Engineer: The target is a single-stranded DNA-binding protein from Crocinitomicaceae, possibly just one domain of it.

Target sequence: MNTVHNSVNLIGRTGINPVIRTFTNGVKLAKFSLATNETIFDPNGKTIKTQWHNLVAWGKKAELIEKYVKKGQMIAVEGKLINKVLTDLNGKKSKLTQIQVDEILLINQQLKHA

Starting antibody Fv: VH: DVQLQESGPSLVKPSQTLSLTCSVTGDSVAYKLWSWIRKFPGNRLEYMGYVVLRRIVIYNPSLKSRISITRDTSKNQYYLDLNSVTTEDTATYYCANENYDYWGQGTLVTVSA VL: DIVLTQSPATLSVTPGNSVSLSCRASQSVGNYLHWYQQKSHESPRLLIKFATTRASGIPSRFSGSGSGTDFTLSINSVETEDFGMYFCQQNYDPSWTFGGGTKLEIK

Here is the predicted structure of the unmutated complex.
Amino acid sequence: MNTVHNSVNLIGRTGINPVIRTFTNGVKLAKFSLATNETIFDPNGKTIKTQWHNLVAWGKKAELIEKYVKKGQMIAVEGKLINKVLTDLNGKKSKLTQIQVDEILLINQQLKHA
Amino acid sequence: DVQLQESGPSLVKPSQTLSLTCSVTGDSVAYKLWSWIRKFPGNRLEYMGYVVLRRIVIYNPSLKSRISITRDTSKNQYYLDLNSVTTEDTATYYCANENYDYWGQGTLVTVSA
Amino acid sequence: DIVLTQSPATLSVTPGNSVSLSCRASQSVGNYLHWYQQKSHESPRLLIKFATTRASGIPSRFSGSGSGTDFTLSINSVETEDFGMYFCQQNYDPSWTFGGGTKLEIK
Repeated sequence: MNTVHNSVNLIGRTGINPVIRTFTNGVKLAKFSLATNETIFDPNGKTIKTQWHNLVAWGKKAELIEKYVKKGQMIAVEGKLINKVLTDLNGKKSKLTQIQVDEILLINQQLKHA
Repeated sequence: DVQLQESGPSLVKPSQTLSLTCSVTGDSVAYKLWSWIRKFPGNRLEYMGYVVLRRIVIYNPSLKSRISITRDTSKNQYYLDLNSVTTEDTATYYCANENYDYWGQGTLVTVSA
Repeated sequence: DIVLTQSPATLSVTPGNSVSLSCRASQSVGNYLHWYQQKSHESPRLLIKFATTRASGIPSRFSGSGSGTDFTLSINSVETEDFGMYFCQQNYDPSWTFGGGTKLEIK
């Protein structure tokens, strides 16, 4: 862990197809969700708890996500937490936690194109 | 092309740590996915664990208290350490890449007194 | 962990005949089920990926079918080089598992 102050590691499956935005300078942004599962054991048995994470990727990683990542794709991600403050039309503030992707690997990629 | 080769001792005494090295050429161990698998007498295969990207490590839960998989990017090698071995850890040990297109030759490790 | 149960444990066949090997998963793995062959004195070799797709260089006599929990590897007209061990493997879950294997041997 070279960046222990802000480091996130995930393996999971994408929920929906990524949403891609291309800015006027040509830079791409990919937004997508990632589900991670945890098995929880308690006195009454086992349950599966799913956590959903908001991910963002920029530039070349966004291009890779646009080209190859579909709903249900298993991916490994290394990144960092980014907290954004959103202000609505009434001036009210809310927080959005996102994970900015630093590294991504598509695990078990299937050919989906042609 | 990618080549993987296991190296290490062929005989380990019970209670010791089994340490193996996988030497990789043709690709970098710093990225992607690199795994250790073993084949027991009787031909059963078991995933032991794998390293993914820079920091992610996944271990077989049955081994989690005894196993460590690490990398040395300057030597382009990754390693298996299995603590507190018993005769039940006697197996042929393989390293393999993410696509399972490239496997090492395997190295037989016998655990006996 | 997802348990993969292969049957039969041993299958004896005369070359030229066809066989089917079964793999059953303890829960659905979708199509994230792969088949490997391991001949004597060799490392495992990927035969079928994603339940049905032959890996590069694999002869067409090998085929895979199934999804979810029930999977089959079929070998049409078995050749003498086909004898050995066959394993299914799932990587649907990050805790990857192999089946117990089927030994294909000459009758």

Where does it sit?

Analyst: Structures and binding effects here are all computed, with nothing measured in a laboratory. Numbering runs sequentially along each chain. Heavy-chain CDR-H2 lies against target strands carrying Asn9, Ile11, Ala76 to Glu78 and Glu103 to Leu105. The light chain meets target Arg13 and the tail at Asn108 to Gln110.

Engineer: Heavy-chain Leu33 grazes target Leu105, heavy-chain Leu53 rests across the strands, and heavy-chain Arg55 hydrogen-bonds to target Ser7, Asn9 and Glu78. Does Leu33→Asp/Leu53→Phe/Arg55→Gly improve or spoil binding?

Analyst: It is predicted to spoil it badly, so the starting design remains the working design. No reliable pose emerges, leaving no contacts to explain the loss or single out a mutation.

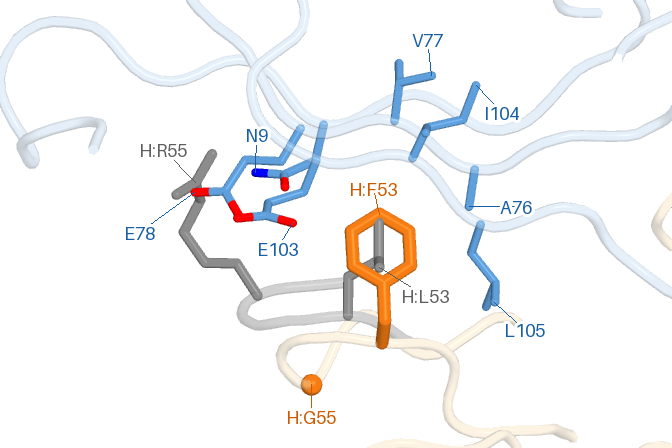
Heavy-chain Leu53→Phe/Arg55→Gly near target Asn9, Glu78 and Leu105, with old side chains gray, new ones orange and target residues blue. In every panel, a dashed line is a polar contact in that particular model; the text follows the consensus of the predictions, so the two can differ.

Engineer: Neither heavy-chain Asn99 in CDR-H3 nor light-chain Ser56 in CDR-L2 holds a steady contact. Will heavy-chain Asn99→Gln/light-chain Ser56→Tyr bind worse?

Analyst: No, better by prediction, and it becomes the working design. Gln99 hydrogen-bonds to the target backbone at Leu106, Ile107 and Gln109, and pairs backbone to backbone with Leu111. Tyr56 brushes target Lys112. The longer amide probably helps secure the tail, though the mutations arrive together.

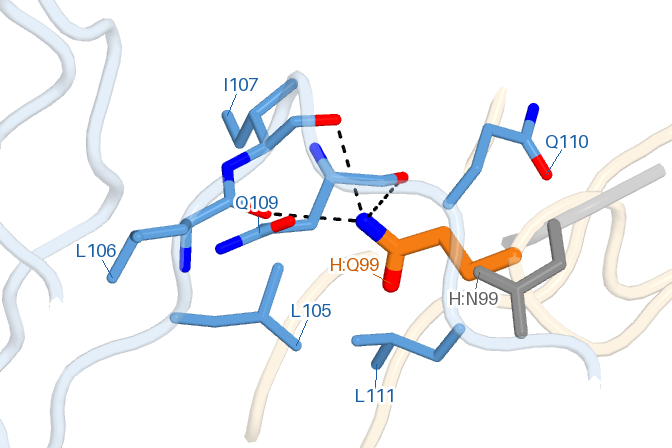
Heavy-chain Asn99→Gln beside target Leu106, Ile107, Gln109 and Leu111.

Engineer: Light-chain Asp93 in CDR-L3 only skims target Arg13. Is Asp93→Gly favourable or unfavourable?

Analyst: Neither; it looks neutral in the predictions and is not kept. Glycine skims target Arg13 and Met74, so the acid apparently contributes little.

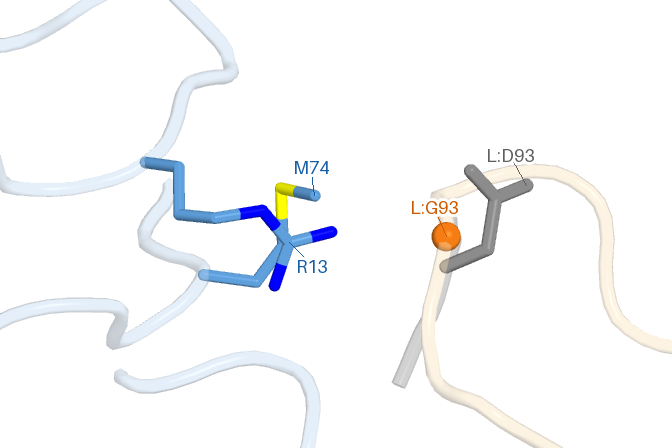
Light-chain Asp93→Gly near target Arg13 and Met74.

Engineer: Suppose heavy-chain Arg55→Gly/light-chain Tyr56→Ser/Trp96→Leu were present. Arg55 bonds to target Ser7, Asn9 and Glu78, Tyr56 brushes Lys112, and Trp96 leans on Ile107. Would the binder be poorer?

Analyst: Yes, far poorer as modelled, so it is dropped. Gly55 retains only the backbone bond to target Glu78, while Ser56 and Leu96 lose steady contact. Shrinking side chains across the interface probably removes too much support.

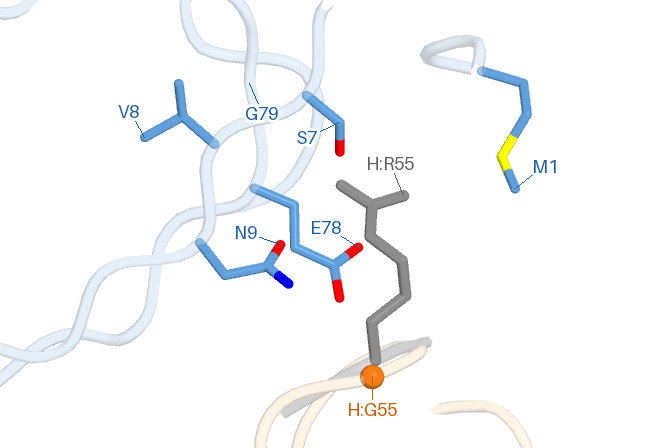
Heavy-chain Arg55→Gly near target Ser7, Asn9 and Glu78.

Engineer: Light-chain Tyr32 in CDR-L1 sits against target Asn108. If we introduced Tyr32→Phe, should we expect improvement?

Analyst: No, expect no meaningful change, and Tyr32 stays. Phenylalanine makes the same contact, suggesting the hydroxyl is dispensable.

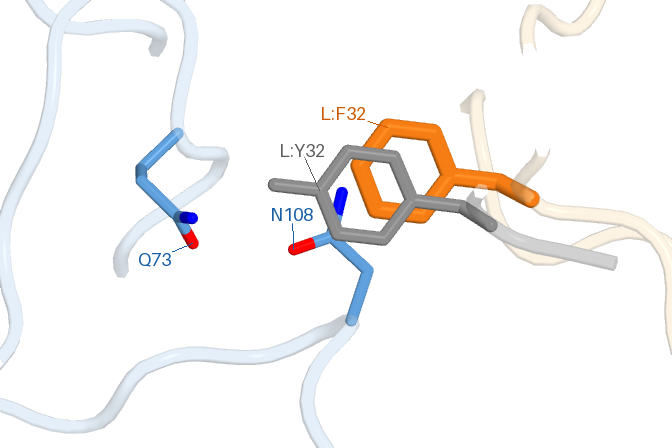
Light-chain Tyr32→Phe near target Gln73 and Asn108.

Engineer: Heavy-chain Leu33 now packs against target Leu105, and heavy-chain Arg55 still bonds to Ser7, Asn9 and Glu78. Does Leu33→Phe/Arg55→Leu help or hurt?

Analyst: The prediction is that it hurts, so it is set aside. Phe33 hardly reaches target Leu105. Leu55 keeps its packing and backbone bond but cannot hydrogen-bond to target Ser7 or Asn9. Either poorer fit at 33 or lost polarity at 55 could be responsible.

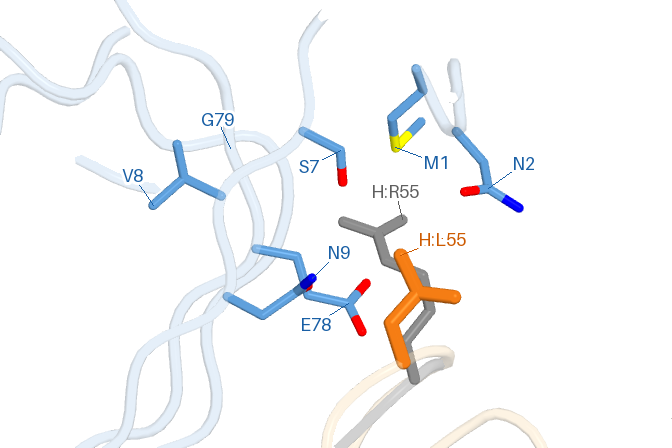
Heavy-chain Arg55→Leu beside target Ser7, Asn9 and Glu78.

Engineer: Light-chain Asn91 in CDR-L3 lies against target Asn108. Is the Asn91→Met variant going to bind worse?

Analyst: No, about equally in the model, and Asn91 stays. Methionine packs against target Gln109 and makes a backbone bond to Arg13, seemingly an even trade.

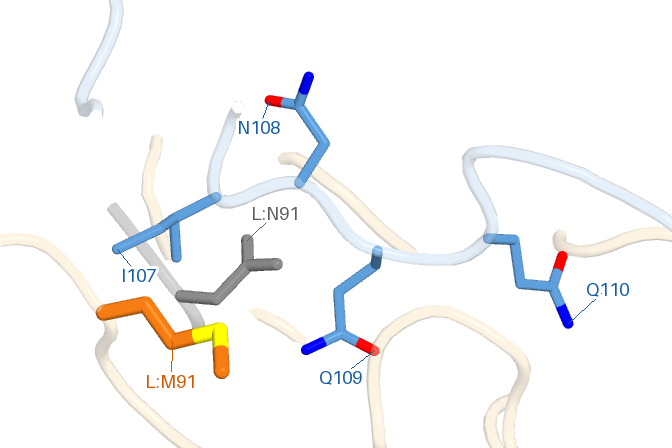
Light-chain Asn91→Met near target Asn108 and Gln109.

Engineer: Light-chain Ala55 in CDR-L2 just reaches target Lys112. State whether Ala55→Val is favourable or unfavourable.

Analyst: Favourable, by computation, giving a new working design. Valine packs against target Lys112, whose long hydrocarbon stem suits a nonpolar neighbour. Light-chain Lys49 and Tyr56 gain bonds to the target backbone at Lys112 and His113 respectively, so the extra bulk probably settles the tail.

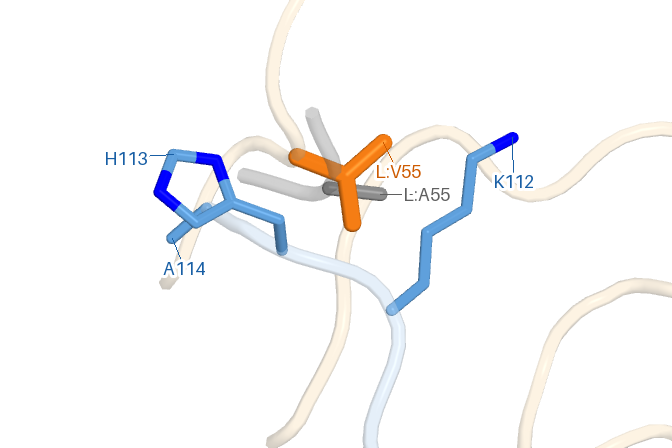
Light-chain Ala55→Val beside target Lys112, His113 and Ala114.

Engineer: Take heavy-chain Leu33→Ala/light-chain Asn91→Ser/Trp96→Phe. Leu33 contacts target Leu105, Asn91 meets Asn108 and the Gln109 backbone, and Trp96 covers Ile107. Would that make a poorer binder?

Analyst: Yes, a much poorer one is predicted, and it is discarded. Ser91 bonds to target Asn108 and Arg13, but Ala33 and Phe96 make only glancing contacts. Heavy-chain Gln99 loses its bonds to target Ile107 and Gln109. The smaller side chains together may leave the tail undersupported.

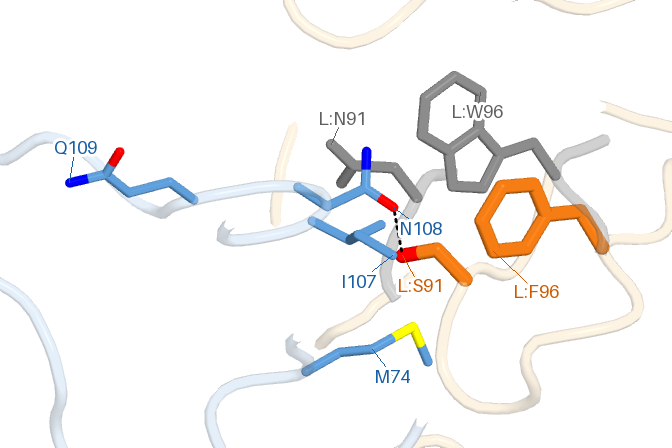
Light-chain Asn91→Ser/Trp96→Phe near target Met74, Ile107, Asn108 and Gln109.

Engineer: Heavy-chain Lys32 grazes target Leu105, heavy-chain Asp101 forms a salt bridge with Lys112, and light-chain Tyr92 packs against Arg13. Should heavy-chain Lys32→Leu/Asp101→Tyr/light-chain Tyr92→Ile improve things?

Analyst: No, expect a steep decline, so the working design stands. Leu32 remains marginal, Tyr101 meets target Asn108 and Gln110 instead of Lys112, and Ile92 keeps only a backbone bond to Arg13. Losing the charge pair and the aromatic packing may both matter.

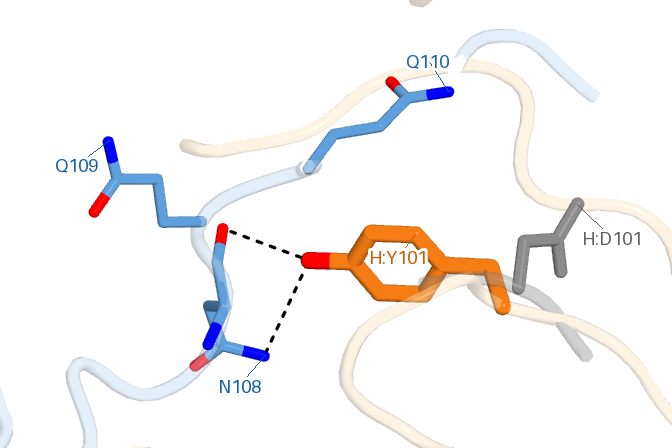
Heavy-chain Asp101→Tyr near target Asn108, Gln109 and Gln110, with the old binder laid onto the new pose.

Engineer: Heavy-chain Tyr31 brushes target Glu103, heavy-chain Glu98 makes a backbone bond to Gln110, and light-chain Trp96 rests on Ile107. Does heavy-chain Tyr31→Leu/Glu98→Leu/light-chain Trp96→Phe improve or spoil binding?

Analyst: It is predicted to improve it, and becomes the working design. Leu31 packs against target Glu103, while Leu98 and Phe96 preserve their predecessors' contacts. Such small shifts do not explain the gain. Since Phe96 also appears in the previous Leu33→Ala variant, it is evidently no guarantee by itself.

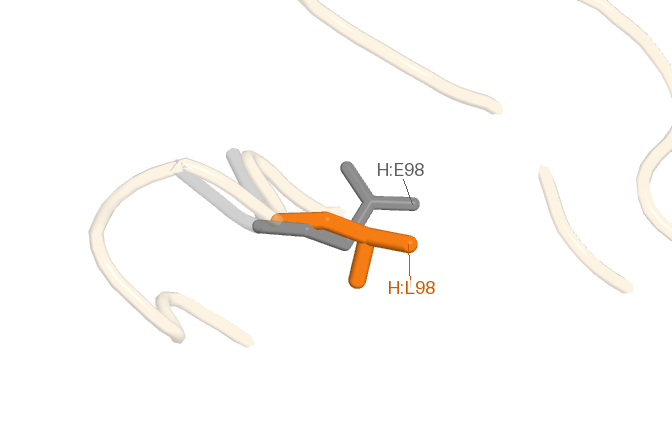
Heavy-chain Glu98→Leu, with no target residue close enough to be drawn.

Engineer: In heavy-chain CDR-H3, Leu98 bonds through its backbone to target Gln110, Tyr100 packs against Leu111, and Asp101 pairs with Lys112. Will Leu98→Asn/Tyr100→Leu/Asp101→Lys bind worse?

Analyst: Yes, worse in the prediction, and it is not adopted. Asn98 only skims target Leu105 to Asn108, Leu100 and Lys101 lose steady contact, and heavy-chain Gln99 sheds much of its hydrogen bonding. Lys101 plausibly repels target Lys112, though the mutations cannot be separated.

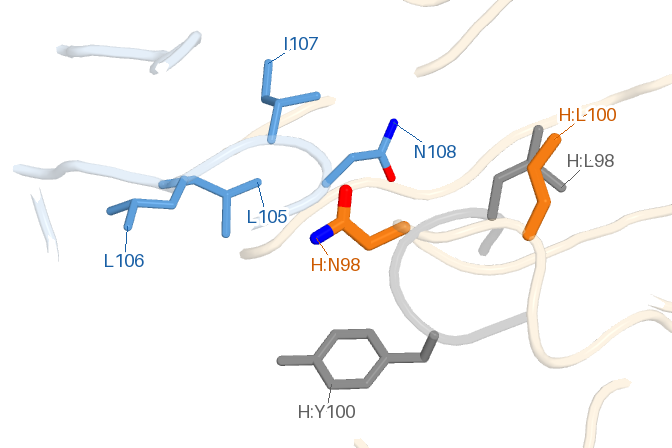
Heavy-chain Leu98→Asn/Tyr100→Leu near target Leu105 to Asn108, with the old binder laid onto the new pose.

Engineer: Heavy-chain Gln99 bonds along the target's tail, light-chain Val55 contacts Lys112, and light-chain Tyr56 holds His113. Is heavy-chain Gln99→Asn/light-chain Val55→Ala/Tyr56→Ser favourable or unfavourable?

Analyst: Unfavourable as computed, so the reversions are dropped. Asn99 still bonds to target Gln109 and Leu111 but misses Leu106, Ile107 and Lys112. Ala55 and Ser56 lose steady contact, and the heavy-chain Asp101 salt bridge disappears. The longer side chains seem to hold the tail jointly.

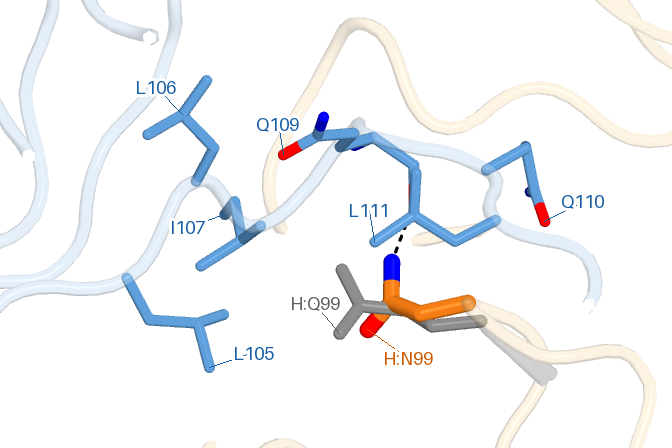
Heavy-chain Gln99→Asn beside target Leu106, Ile107, Gln109 and Leu111.

Engineer: Heavy-chain Leu31 in CDR-H1 lies against target Glu103. Suppose Leu31→Tyr were present. Would binding suffer?

Analyst: No, it is modelled as about as good, and Leu31 stays. Tyrosine packs there too. The earlier gain therefore probably comes from heavy-chain Glu98→Leu, light-chain Trp96→Phe or both.

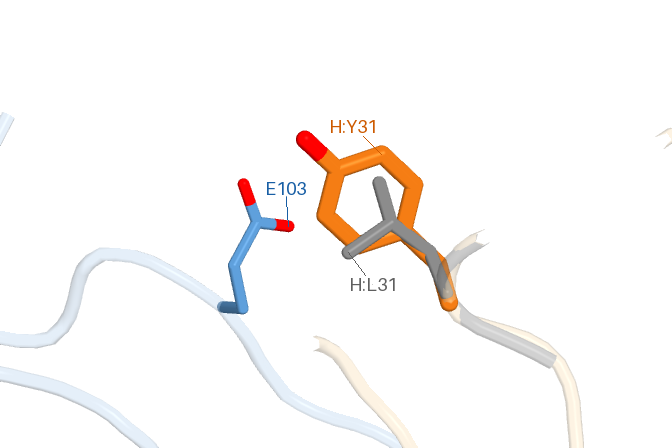
Heavy-chain Leu31→Tyr beside target Glu103.

Engineer: Heavy-chain Arg55 bonds to target Ser7, Asn9 and Glu78, and light-chain Tyr56 packs against and bonds to His113. Should we expect heavy-chain Arg55→His/light-chain Tyr56→Leu to improve the binder?

Analyst: No, expect little change, so neither is kept. His55 retains its packing and backbone bond with target Glu78, and Leu56 retains the backbone bond to His113. The lost bonds to target Ser7 and Asn9 thus look expendable, and cannot alone explain the earlier declines.

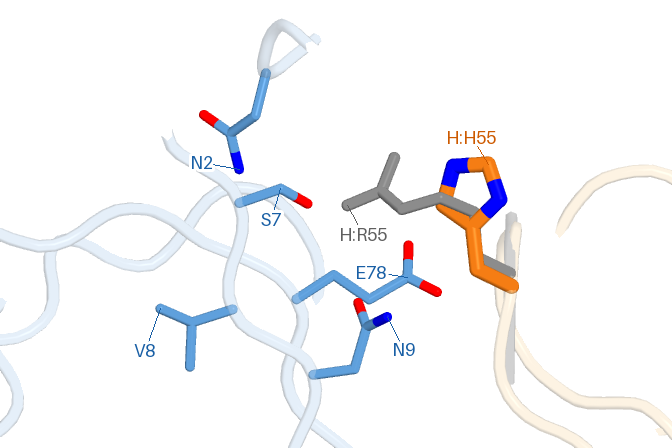
Heavy-chain Arg55→His near target Ser7, Asn9 and Glu78.

Engineer: Light-chain Val55 touches target Lys112, and light-chain Pro94 covers Ile11 and Met74. Does Val55→Ile/Pro94→Ile improve or spoil binding?

Analyst: It seems to do neither in the predictions, leaving the working design unchanged. Both isoleucines keep those contacts, suggesting room for similar nonpolar side chains.

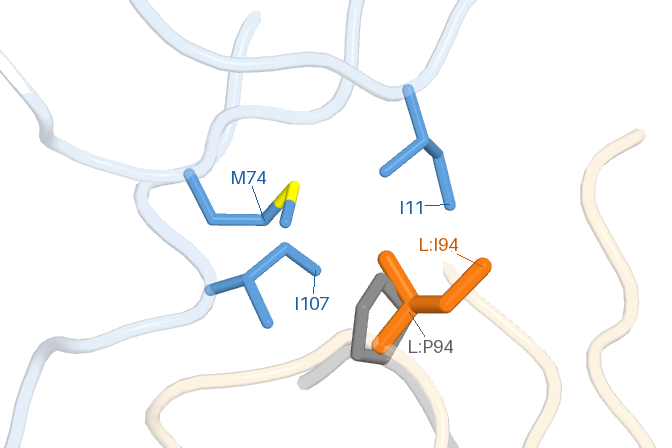
Light-chain Pro94→Ile beside target Ile11, Met74 and Ile107.

Engineer: Heavy-chain Leu53 nestles against target Ala76, Val77, Glu78, Glu103, Ile104 and Leu105. Is Leu53→Lys going to bind worse?

Analyst: Yes, far worse by prediction, so Leu53 stays. Lysine forms salt bridges with target Glu78 and Glu103, but the broad packing vanishes, as does heavy-chain Arg54's bridge to Glu103. Exposed charge pairs probably cannot replace a snug hydrophobic fit.

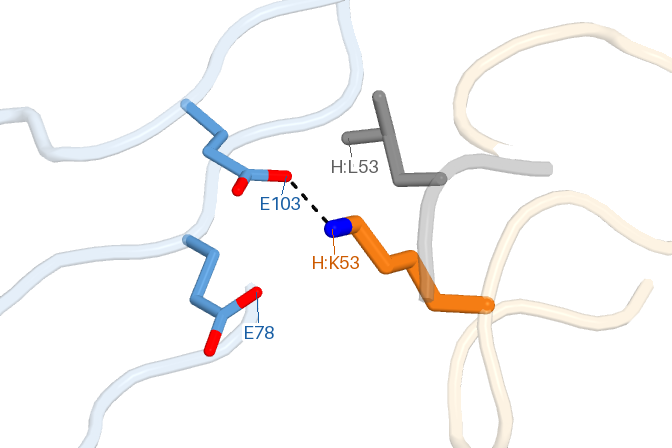
Heavy-chain Leu53→Lys with target Glu78 and Glu103, the old binder laid onto the new pose.

Engineer: Heavy-chain Leu31 contacts target Glu103. Heavy-chain Ile56 packs against Asn9, Ile11 and Glu78, with a backbone bond to Glu78. Is Leu31→Asn/Ile56→Arg favourable or unfavourable?

Analyst: Predicted to be unfavourable, and it is left out. Asn31 only grazes target Glu103 and Leu105, and Arg56 keeps just the Asn9 contact. Heavy-chain Leu53 also loses some packing. A long charged side chain probably suits this strand surface poorly, though Asn31 may contribute.

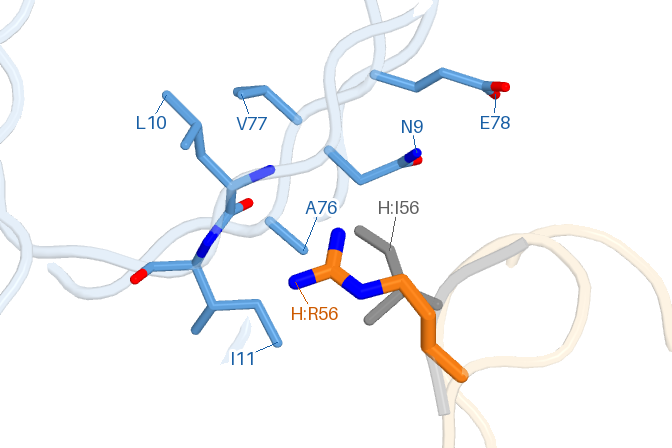
Heavy-chain Ile56→Arg near target Asn9, Ile11 and Glu78.

Engineer: Which design is best overall?

Analyst: The one carrying heavy-chain Tyr31→Leu/Glu98→Leu/Asn99→Gln and light-chain Ala55→Val/Ser56→Tyr/Trp96→Phe. It is predicted to bind far better than the start, with a confidently modelled interface.

Final sequences: VH: DVQLQESGPSLVKPSQTLSLTCSVTGDSVALKLWSWIRKFPGNRLEYMGYVVLRRIVIYNPSLKSRISITRDTSKNQYYLDLNSVTTEDTATYYCANLQYDYWGQGTLVTVSA VL: DIVLTQSPATLSVTPGNSVSLSCRASQSVGNYLHWYQQKSHESPRLLIKFATTRVYGIPSRFSGSGSGTDFTLSINSVETEDFGMYFCQQNYDPSFTFGGGTKLEIK

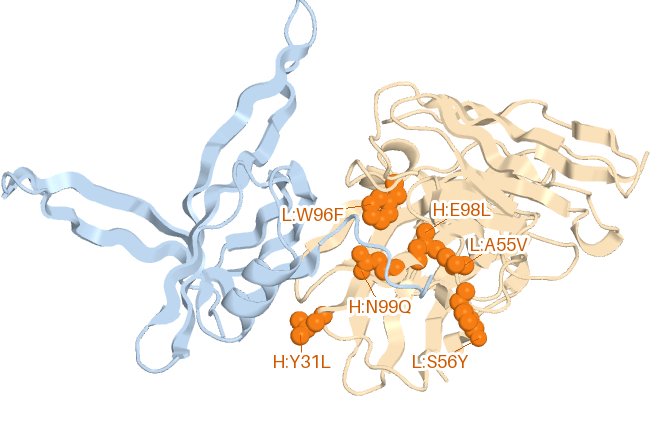
The whole final complex, with the target pale blue, the binder pale orange and side chains that differ from the start as orange spheres.

Engineer: So what does this target want from a binder?

Analyst: On the strands, the predictions favor aliphatic side chains at heavy-chain 53 and 56, with CDR-H2 backbone bonds to target Glu78. Heavy-chain 55 accepts arginine or histidine, while variants with glycine or leucine there decline, always alongside other mutations.

Along the target's tail, they favor heavy-chain Gln99 reaching the backbone, Tyr100 against target Leu111 and Asp101 paired with target Lys112. The light chain does best with valine or isoleucine at 55, a sizeable residue at 56 and a ring at 96 over target Ile107. Heavy-chain 31 and light-chain 32, 93 and 94 tolerate some change.

They argue against trading hydrophobic packing for positive charge beside the target's glutamates, or shrinking several tail-supporting side chains together. Replacing heavy-chain Leu33 or Asp101 also looks risky, although neither is changed alone.